Side chains at the interface of a minibinder and a YCII-related domain-containing protein

The target, a YCII-related domain-containing protein: MPRYLSLIRIEESDAVPGGPSPELIQRMEKLMEEMTKAGVLLDTAGLTPTSQGTRVHYEGGQISVTDGPFTETKEVIGGYSLLQAKDRAEAVEWTKRFLKVHEEYWTVTCEVRELMEG

The starting minibinder, 94 residues long: SRLSENERKIAEFMLRHAEAFLRAYRELRARGLSEEEVVREMRGLFFRVLAGAPPEEYAFFFESLGGPGDQYPVFHFARRAVRRILDAFLREAQ

Folding the sequences together gives this model.
Amino acid sequence: MPRYLSLIRIEESDAVPGGPSPELIQRMEKLMEEMTKAGVLLDTAGLTPTSQGTRVHYEGGQISVTDGPFTETKEVIGGYSLLQAKDRAEAVEWTKRFLKVHEEYWTVTCEVRELMEG
Amino acid sequence: SRLSENERKIAEFMLRHAEAFLRAYRELRARGLSEEEVVREMRGLFFRVLAGAPPEEYAFFFESLGGPGDQYPVFHFARRAVRRILDAFLREAQ
């Protein structure tokens, strides 16, 4: 069965004061359990802020290393989900359910990409 | 430290609510649930306790996690991290 990476993209400047609501947390926990029991959610994690990140760049045979934050980037990856679904349309439907758990004042983009299976 | 900063804050939260978590843990072990089942139930309990925490404690918890990047680790309380946090909690609660 194909696997999909759902990349959760955010703008770090769009922080929600006080964090997620208790209701959002409860809805999210229930959805994550449902997706796990359905065999759809294979793995998921949030990522630390880019201020705790490092880029390792390779160009022209040379390596350079840059510590965050990455202020030249508008959108950063805040987390990911690894999904198992029959096709991209199904993976997108689960991703819509994930997004709909949030209150209307959140701005979150998920980029859904199929893994290249070797 | 063996725990990340966010993992440490989660363990500290659990210690502030230790009576509920210890009671639940003992009950789950007495029921003979597998380790995976215990971890899953304790993760669910963590979120329920957090959602019902006093407003000032709730705000403090997320304030110390910082911006959006930190807020998503709470949603993705990984099985491996939950085991490490539970082990730390049990050691500190003794």
């Amino acid at each position: 069965m194909p696997r999909y990476l759902s990349l959760i993209r955010i703008e770090e400047s769009d922080a929600v004061p006080g964090g997620p609501s208790p209701e959002l947390i409860q809805r999210m926990e229930k959805l994550m359990e449902e997706m796990t029991k359905a065999g759809v959610l294979l793995d998921t994690a949030g990522l630390t802020p880019t201020s705790q990140g490092t880029r390792v760049h390779y160009e022209g045979g040379q390596i350079s290393v840059t510590d965050g934050p990455f202020t030249e980037t508008k959108e950063v990856i805040g987390g990911y989900s690894l999904l198992q679904a029959k096709d991209r349309a199904e993976a997108v439907e689960w991703t819509k359910r994930f997004l709909k758990v949030h209150e209307e004042y959140w701005t979150v983009t998920c980029e859904v990409r199929e893994l290249m299976e070797g | 430290s063996r725990l990340s900063e966010n993992e440490r804050k989660i363990a500290e939260f659990m210690l502030r609510h230790a009576e509920a978590f210890l009671r639940a843990y003992r009950e789950l072990r007495a029921r003979g649930l597998s380790e995976e089942e215990v971890v899953r139930e304790m993760r669910g309990l963590f979120f329920r306790v957090l959602a019902g925490a006093p407003p000032e404690e709730y705000a403090f918890f997320f304030e110390s996690l910082g911006g959006p990047g930190d807020q998503y680790p709470v949603f993705h309380f990984a099985r491996r991290a939950v085991r490490r946090i539970l082990d730390a909690f049990l050691r500190e609660a003794q």

The site spans a target helix (P22, L24, I25, E29, M32, E33), the loop before it (A15 to S21), and neighboring strands (I8, I10, T44 to G46), with F98, H102 and W106 alongside. All structures and binding effects described here are computed predictions, and none has been measured.

At the start, binder F47, L50, Y58, F62 and F75 gather around target I25. From the binder's fourth helix, Y72 lies against target I8, F98 and W106 and hydrogen-bonds to target H102, while H76 hydrogen-bonds to target T44. Every swap is in the binder, and each mutant is built on and compared with the baseline, the best design so far.

R43->F + R48->G + L50->I + R79->D ranks lower than the starting design. Binder L50 rests on target I25, while the arginines touch the target lightly at most. The mutant cannot be placed reliably, so contacts offer no explanation, though losing positive charge near target E29 and E33 or putting glycine in a helix could hurt.

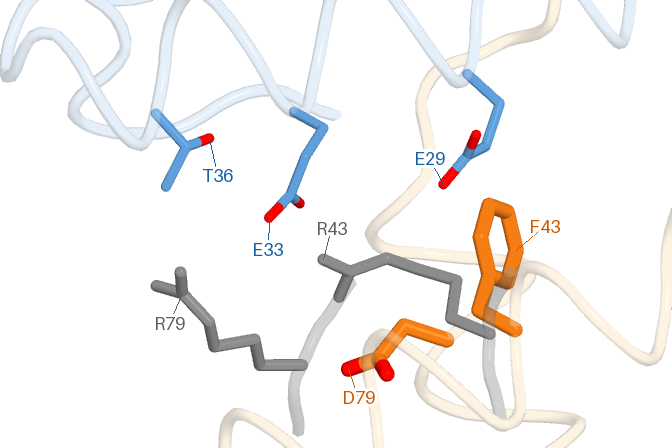
R79->D and R43->F overlaid on the earlier pose near target E29, E33 and T36, with old side chains gray, new ones orange and target residues blue. These views use one predicted model apiece and draw its polar contacts as dashes; the discussion ignores those that don't recur across predictions.

G69->H + F75->L + F77->L + A78->S scores far above the baseline. The binder shifts: H69 reaches target V76, position 75 moves from target I25 and M28 to L24, and S78 meets target A45, while L77 only grazes target T44. The unchanged binder H76 now nestles against target I8 and M32. A smaller side chain at 75 may let the helix settle closer to the strands, but no swap can take the credit alone. This mutant becomes the baseline.

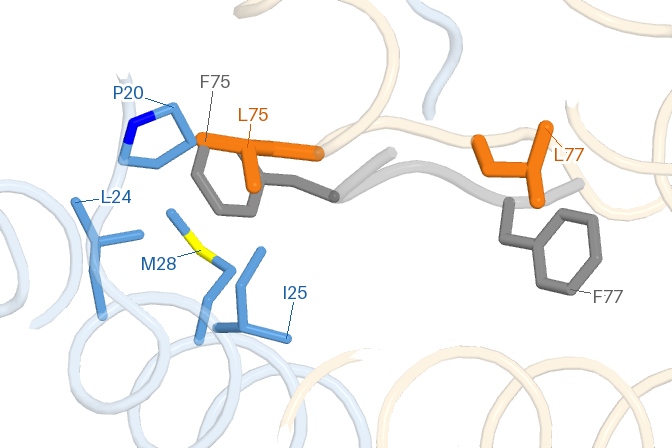
F75->L and F77->L with target P20, L24, I25 and M28.

R43->K + G44->K + F62->L + H76->S ranks far lower. The salt bridge from binder R43 to target E29 gives way to one from K44 to target E33, and L62 stays on target P20 as the binder moves. Serine at 76 loses histidine's contact with target I8, M32, A45 and F98 and the backbone hydrogen bond to target G46, probably leaving that pocket underfilled.

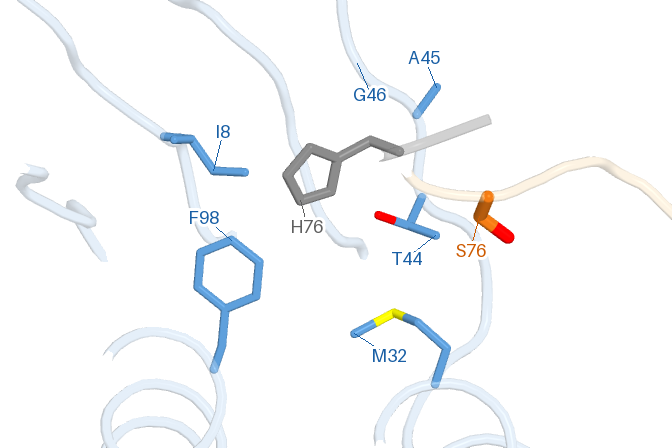
H76->S with target I8, M32, T44, A45, G46 and F98.

F47->I + A51->K + P68->I + L75->I scores far below the baseline. No dependable pose emerges. Binder F47, A51 and L75 normally line the target helix, while P68 only brushes target I10. A long lysine and β-branched isoleucines may fit poorly between the helices.

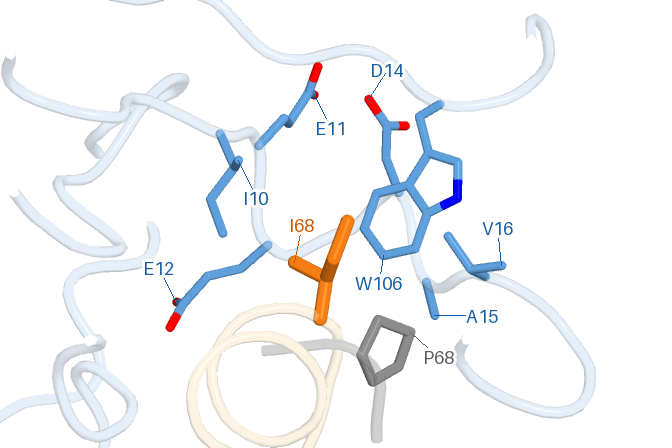
P68->I with target I10, E12, A15, V16 and W106.

D70->R + H76->N also ranks far lower. The swaps reverse a charge beside target P49 and remove the ring from the pocket at target M32 and F98. Either could matter, but the mutant's position is too uncertain to reveal new contacts.

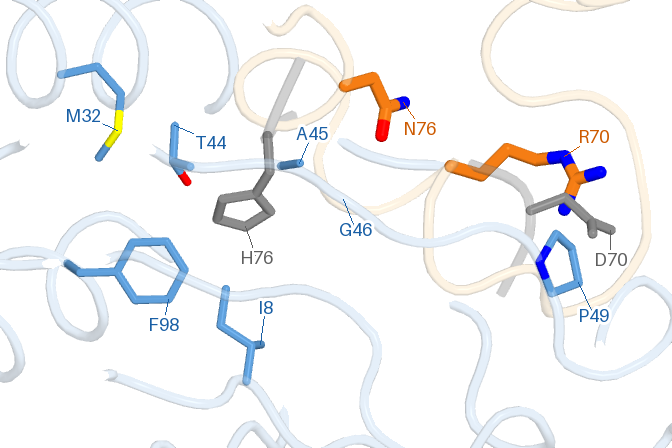
H76->N and D70->R with target M32, T44, G46, P49 and F98.

D70->E + P73->A ranks higher. Binder E70 keeps its negative charge and its contact with target P49, and A73 stays on target G46 while releasing target L47. The salt bridge to target E29 passes from binder R43 to R48, and F62 gains target G18, although binder E41 nears the like-charged target E33. Replacing proline may relax the backbone beside the strand, though that swap is not tested alone. Both swaps join the baseline, in which H69 has left target V76 and hydrogen-bonds to target E12 and the backbone of target L47 and T48.

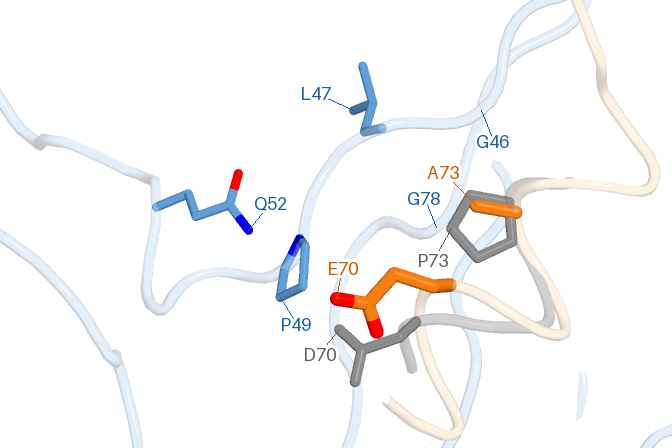
P73->A and D70->E with target G46, L47, P49 and Q52.

With E70->N + Q71->F + A73->S + L75->V, the design scores far below the new baseline. Binder F71 spreads across target P20, L24, I25, M28 and W106, V75 moves to target I25 and M28, and S73 hydrogen-bonds to the backbone of target G46. However, the binder shifts, N70 loosens from target P49, and R48 loses its salt bridge. The added bulk may create local contacts at the expense of the overall fit.

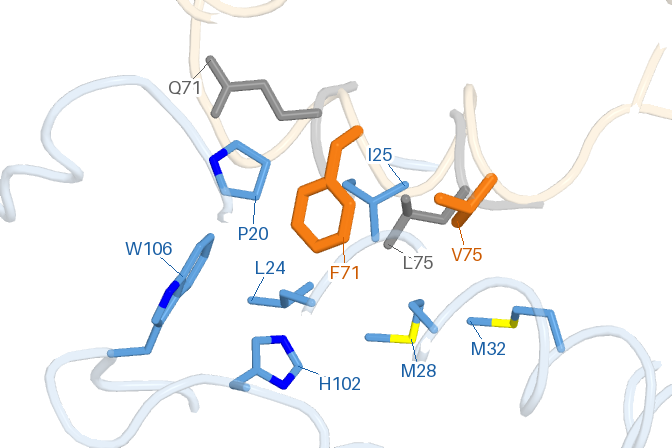
Q71->F and L75->V near target P20, L24, I25, M28 and W106, with the old binder overlaid on the new pose.

A51->H + H76->I ranks lower. Binder H51 keeps target P22 and Q26 but loses I25. Isoleucine at 76 still touches target M32, A45 and F98, yet the hydrogen bonds to target T44 and G46 disappear, suggesting that this pocket rewards polarity as well as bulk.

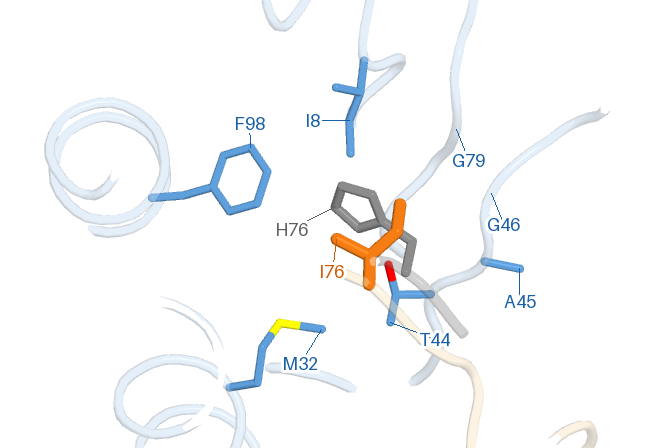
H76->I with target I8, M32, T44, A45, G46 and F98.

F47->I + E70->D + Y72->R + L75->K lands far below the baseline. Its placement is unresolved. In the baseline, Y72 sits among target I8, I10, H102 and W106, and L75 against target L24. Burying charges on these largely nonpolar surfaces would be expected to weaken binding.

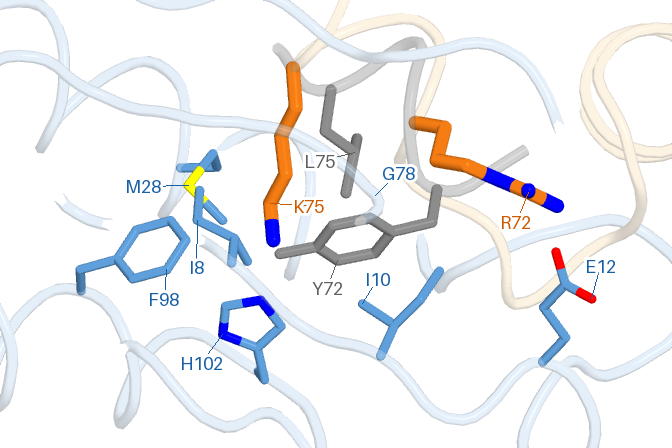
Y72->R and L75->K overlaid on the earlier pose near target I8, I10, M28, F98 and H102.

A59->F + H69->V + Y72->V + H76->N ranks far lower. Binder F59 leans on target G18, but V69 loses histidine's hydrogen bonds, and V72 retains target I10 while losing I8, H102 and W106. Binder N76 still hydrogen-bonds to the target strand, without the ring's nonpolar contacts. The smaller side chains probably leave the fourth helix poorly anchored.

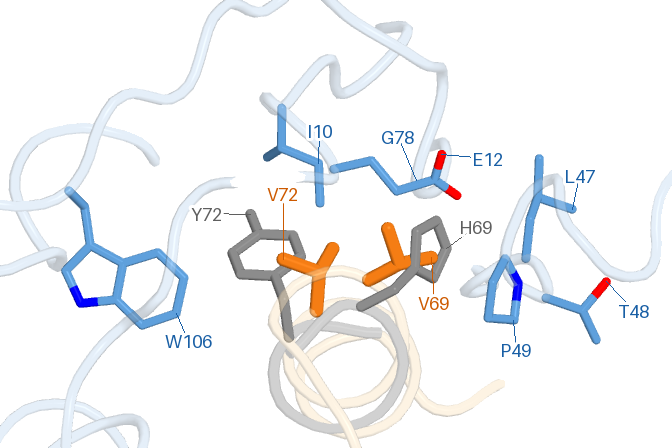
H69->V and Y72->V with target I10, E12, T48, P49 and W106.

E63->A + P68->R scores below the baseline. Where proline rests on target E12 and A15, arginine reaches target V16 and W106 and hydrogen-bonds to target S13 and the backbone of target D14 and Y105. Meanwhile, binder positions 62 and 63 lose target G18, and H76 loses target I8. The new bonds, made by a flexible side chain, may not repay those losses.

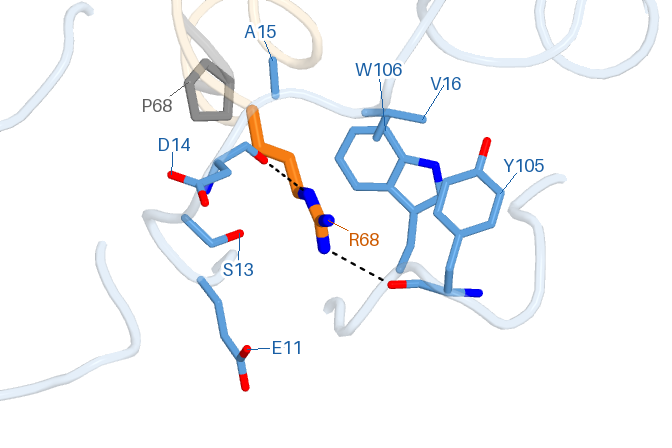
P68->R with target S13, D14, V16, Y105 and W106.

P68->K + H69->S ranks about level with the baseline, which stays unchanged. Binder K68 meets target V16 and W106 and forms a backbone hydrogen bond with target S13. Serine at 69 keeps a hydrogen bond to target E12 but drops those to target L47 and T48. Gains and losses appear to cancel.

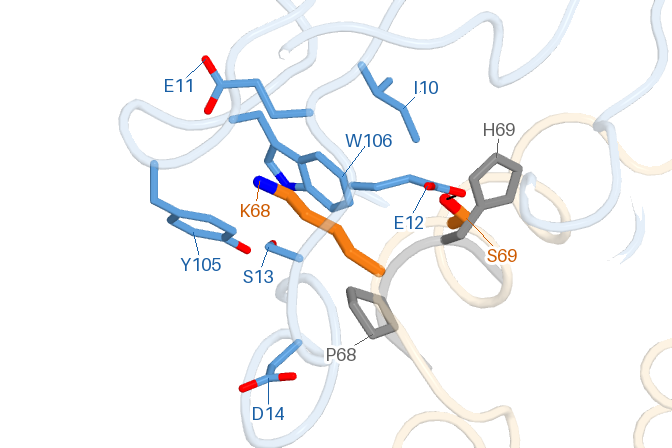
H69->S and P68->K with target I10, E12, S13 and W106.

G44->K + H69->S ranks lower. Lysine adds a salt bridge to target E33 where glycine had little contact, but binder R48 loses its bridge to target E29 and A51 leaves target P22. This time S69 touches target P49 without bonding to target E12. The effect of serine seems to depend on its companion swap, or the lysine carries its own cost.

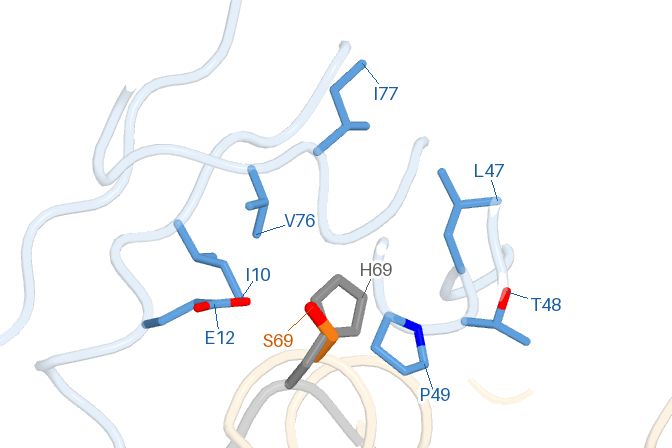
H69->S with target E12, L47, T48 and P49.

H76->N + R79->D scores below the baseline. Of the pocket contacts at 76, asparagine keeps only target A45. Binder R79 merely skims target T36, L41 and L42, and D79 has no lasting partner, so the pocket is the likelier cause, although the charge reversal may contribute.

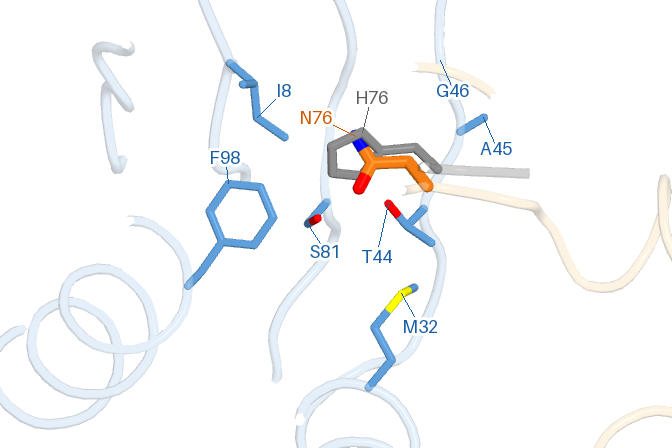
H76->N with target I8, M32, T44, A45, G46 and F98.

Q71->K + L75->V ranks far lower. Binder K71 lies along target G18 and G19, on a loop that glutamine hardly touches. Valine at 75 trades target L24 for P20 and M28, and binder H76 loses target M32. A short, branched residue at 75 may disturb its neighbor's fit, but these modest changes do not fully explain so large a drop.

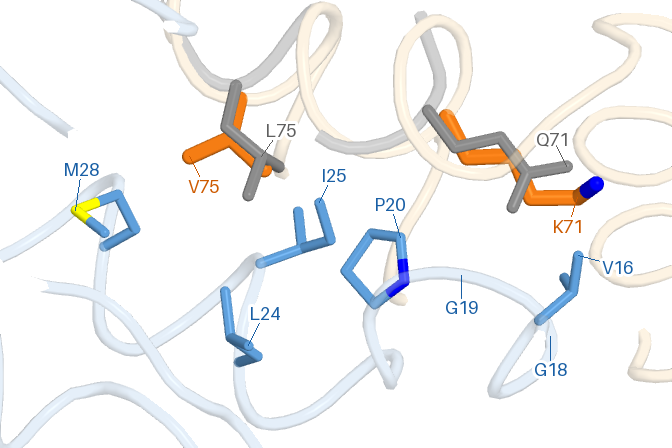
L75->V and Q71->K with target G18, G19, P20, L24 and M28.

The mutant G44->N + H69->F + Q71->M + A73->H scores far below the baseline. Binder N44 gains a hydrogen bond to target E33, M71 meets target V16, P20 and W106, and F69 extends onto target I10, V76 and G78. Yet phenylalanine cannot make histidine's hydrogen bonds, and H73 nearly loses target G46, perhaps because it is too large to sit against the strand.

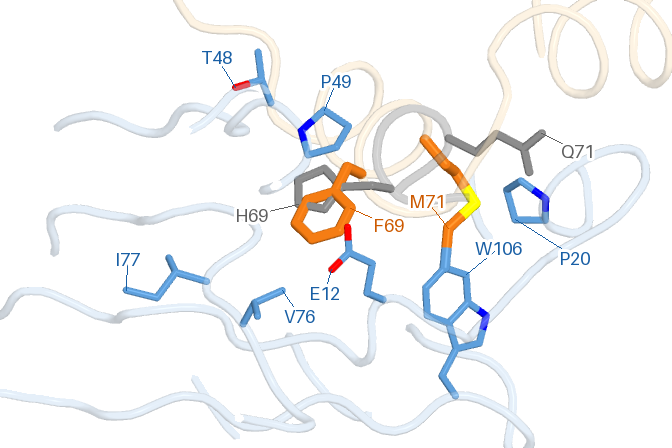
H69->F and Q71->M with target E12, P20, T48, P49, V76 and W106.

A51->V + E63->A + A73->S + H76->N ranks lower. Valine preserves alanine's partners at 51, but A63 leaves target G18, S73 loosens from target G46, and N76 again holds only target A45. Weaker contact along that strand is a plausible cause.

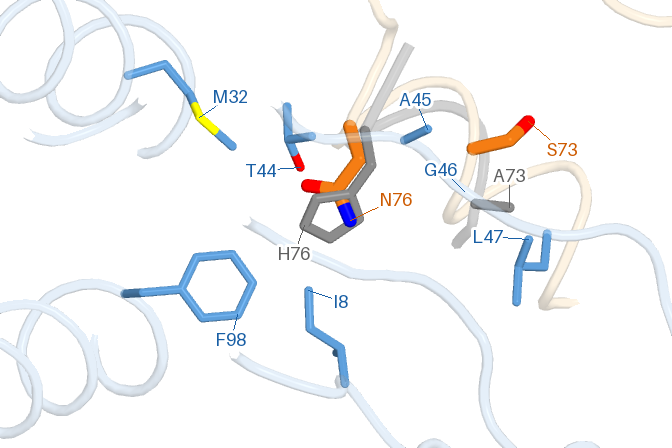
H76->N and A73->S with target I8, M32, A45, G46 and F98.

A73->G + R79->H scores below the baseline. Glycine only grazes target G46, H79 finds no stable partner, and binder H76 loses target I8. Alanine's methyl group may offer a useful compromise, giving a small nonpolar contact without glycine's flexibility or proline's constraint.

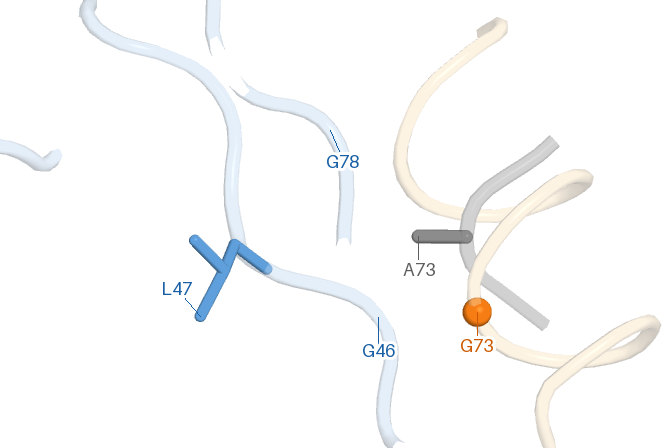
A73->G with target G46, L47 and G78.

The best design overall carries G69->H + D70->E + P73->A + F75->L + F77->L + A78->S. It ranks far higher than the start, and its interface is predicted with confidence.

Its sequence: SRLSENERKIAEFMLRHAEAFLRAYRELRARGLSEEEVVREMRGLFFRVLAGAPPEEYAFFFESLGGPHEQYAVLHLSRRAVRRILDAFLREAQ

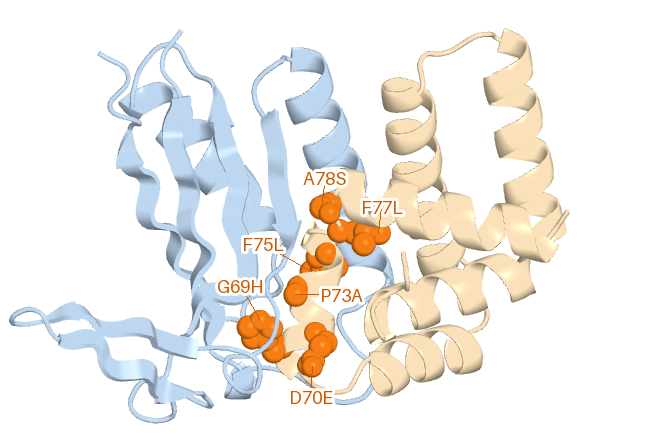
The whole final complex, with the target pale blue, the binder pale orange and side chains that differ from the start as orange spheres.

The predictions favor a binder that covers the target helix and loop with nonpolar side chains and meets the strands with rings that can hydrogen-bond. Binder F47, A51 and Y58 surround target I25, F62 covers target G18 to P20, and L75 meets target L24, with R48 pairing with target E29 nearby. Binder Y72 combines aromatic packing with a bond to target H102, and H76 fills the pocket of target I8, M32, A45 and F98 while bonding to target T44 and G46. Alanine suits position 73, and an acidic residue appears to suit 70. Position 69 favors a hydrogen-bond partner for target E12, either histidine or, alongside K68, serine.

The predictions disfavor mutants that remove the rings at 72 or 76, place β-branched or charged residues at 75, put nonpolar residues at 69, or replace Q71 with phenylalanine, methionine or lysine. Because these swaps always come with others, each preference is an inference. Across the series, extra contacts rarely earn a higher rank when they come at the cost of the existing fit.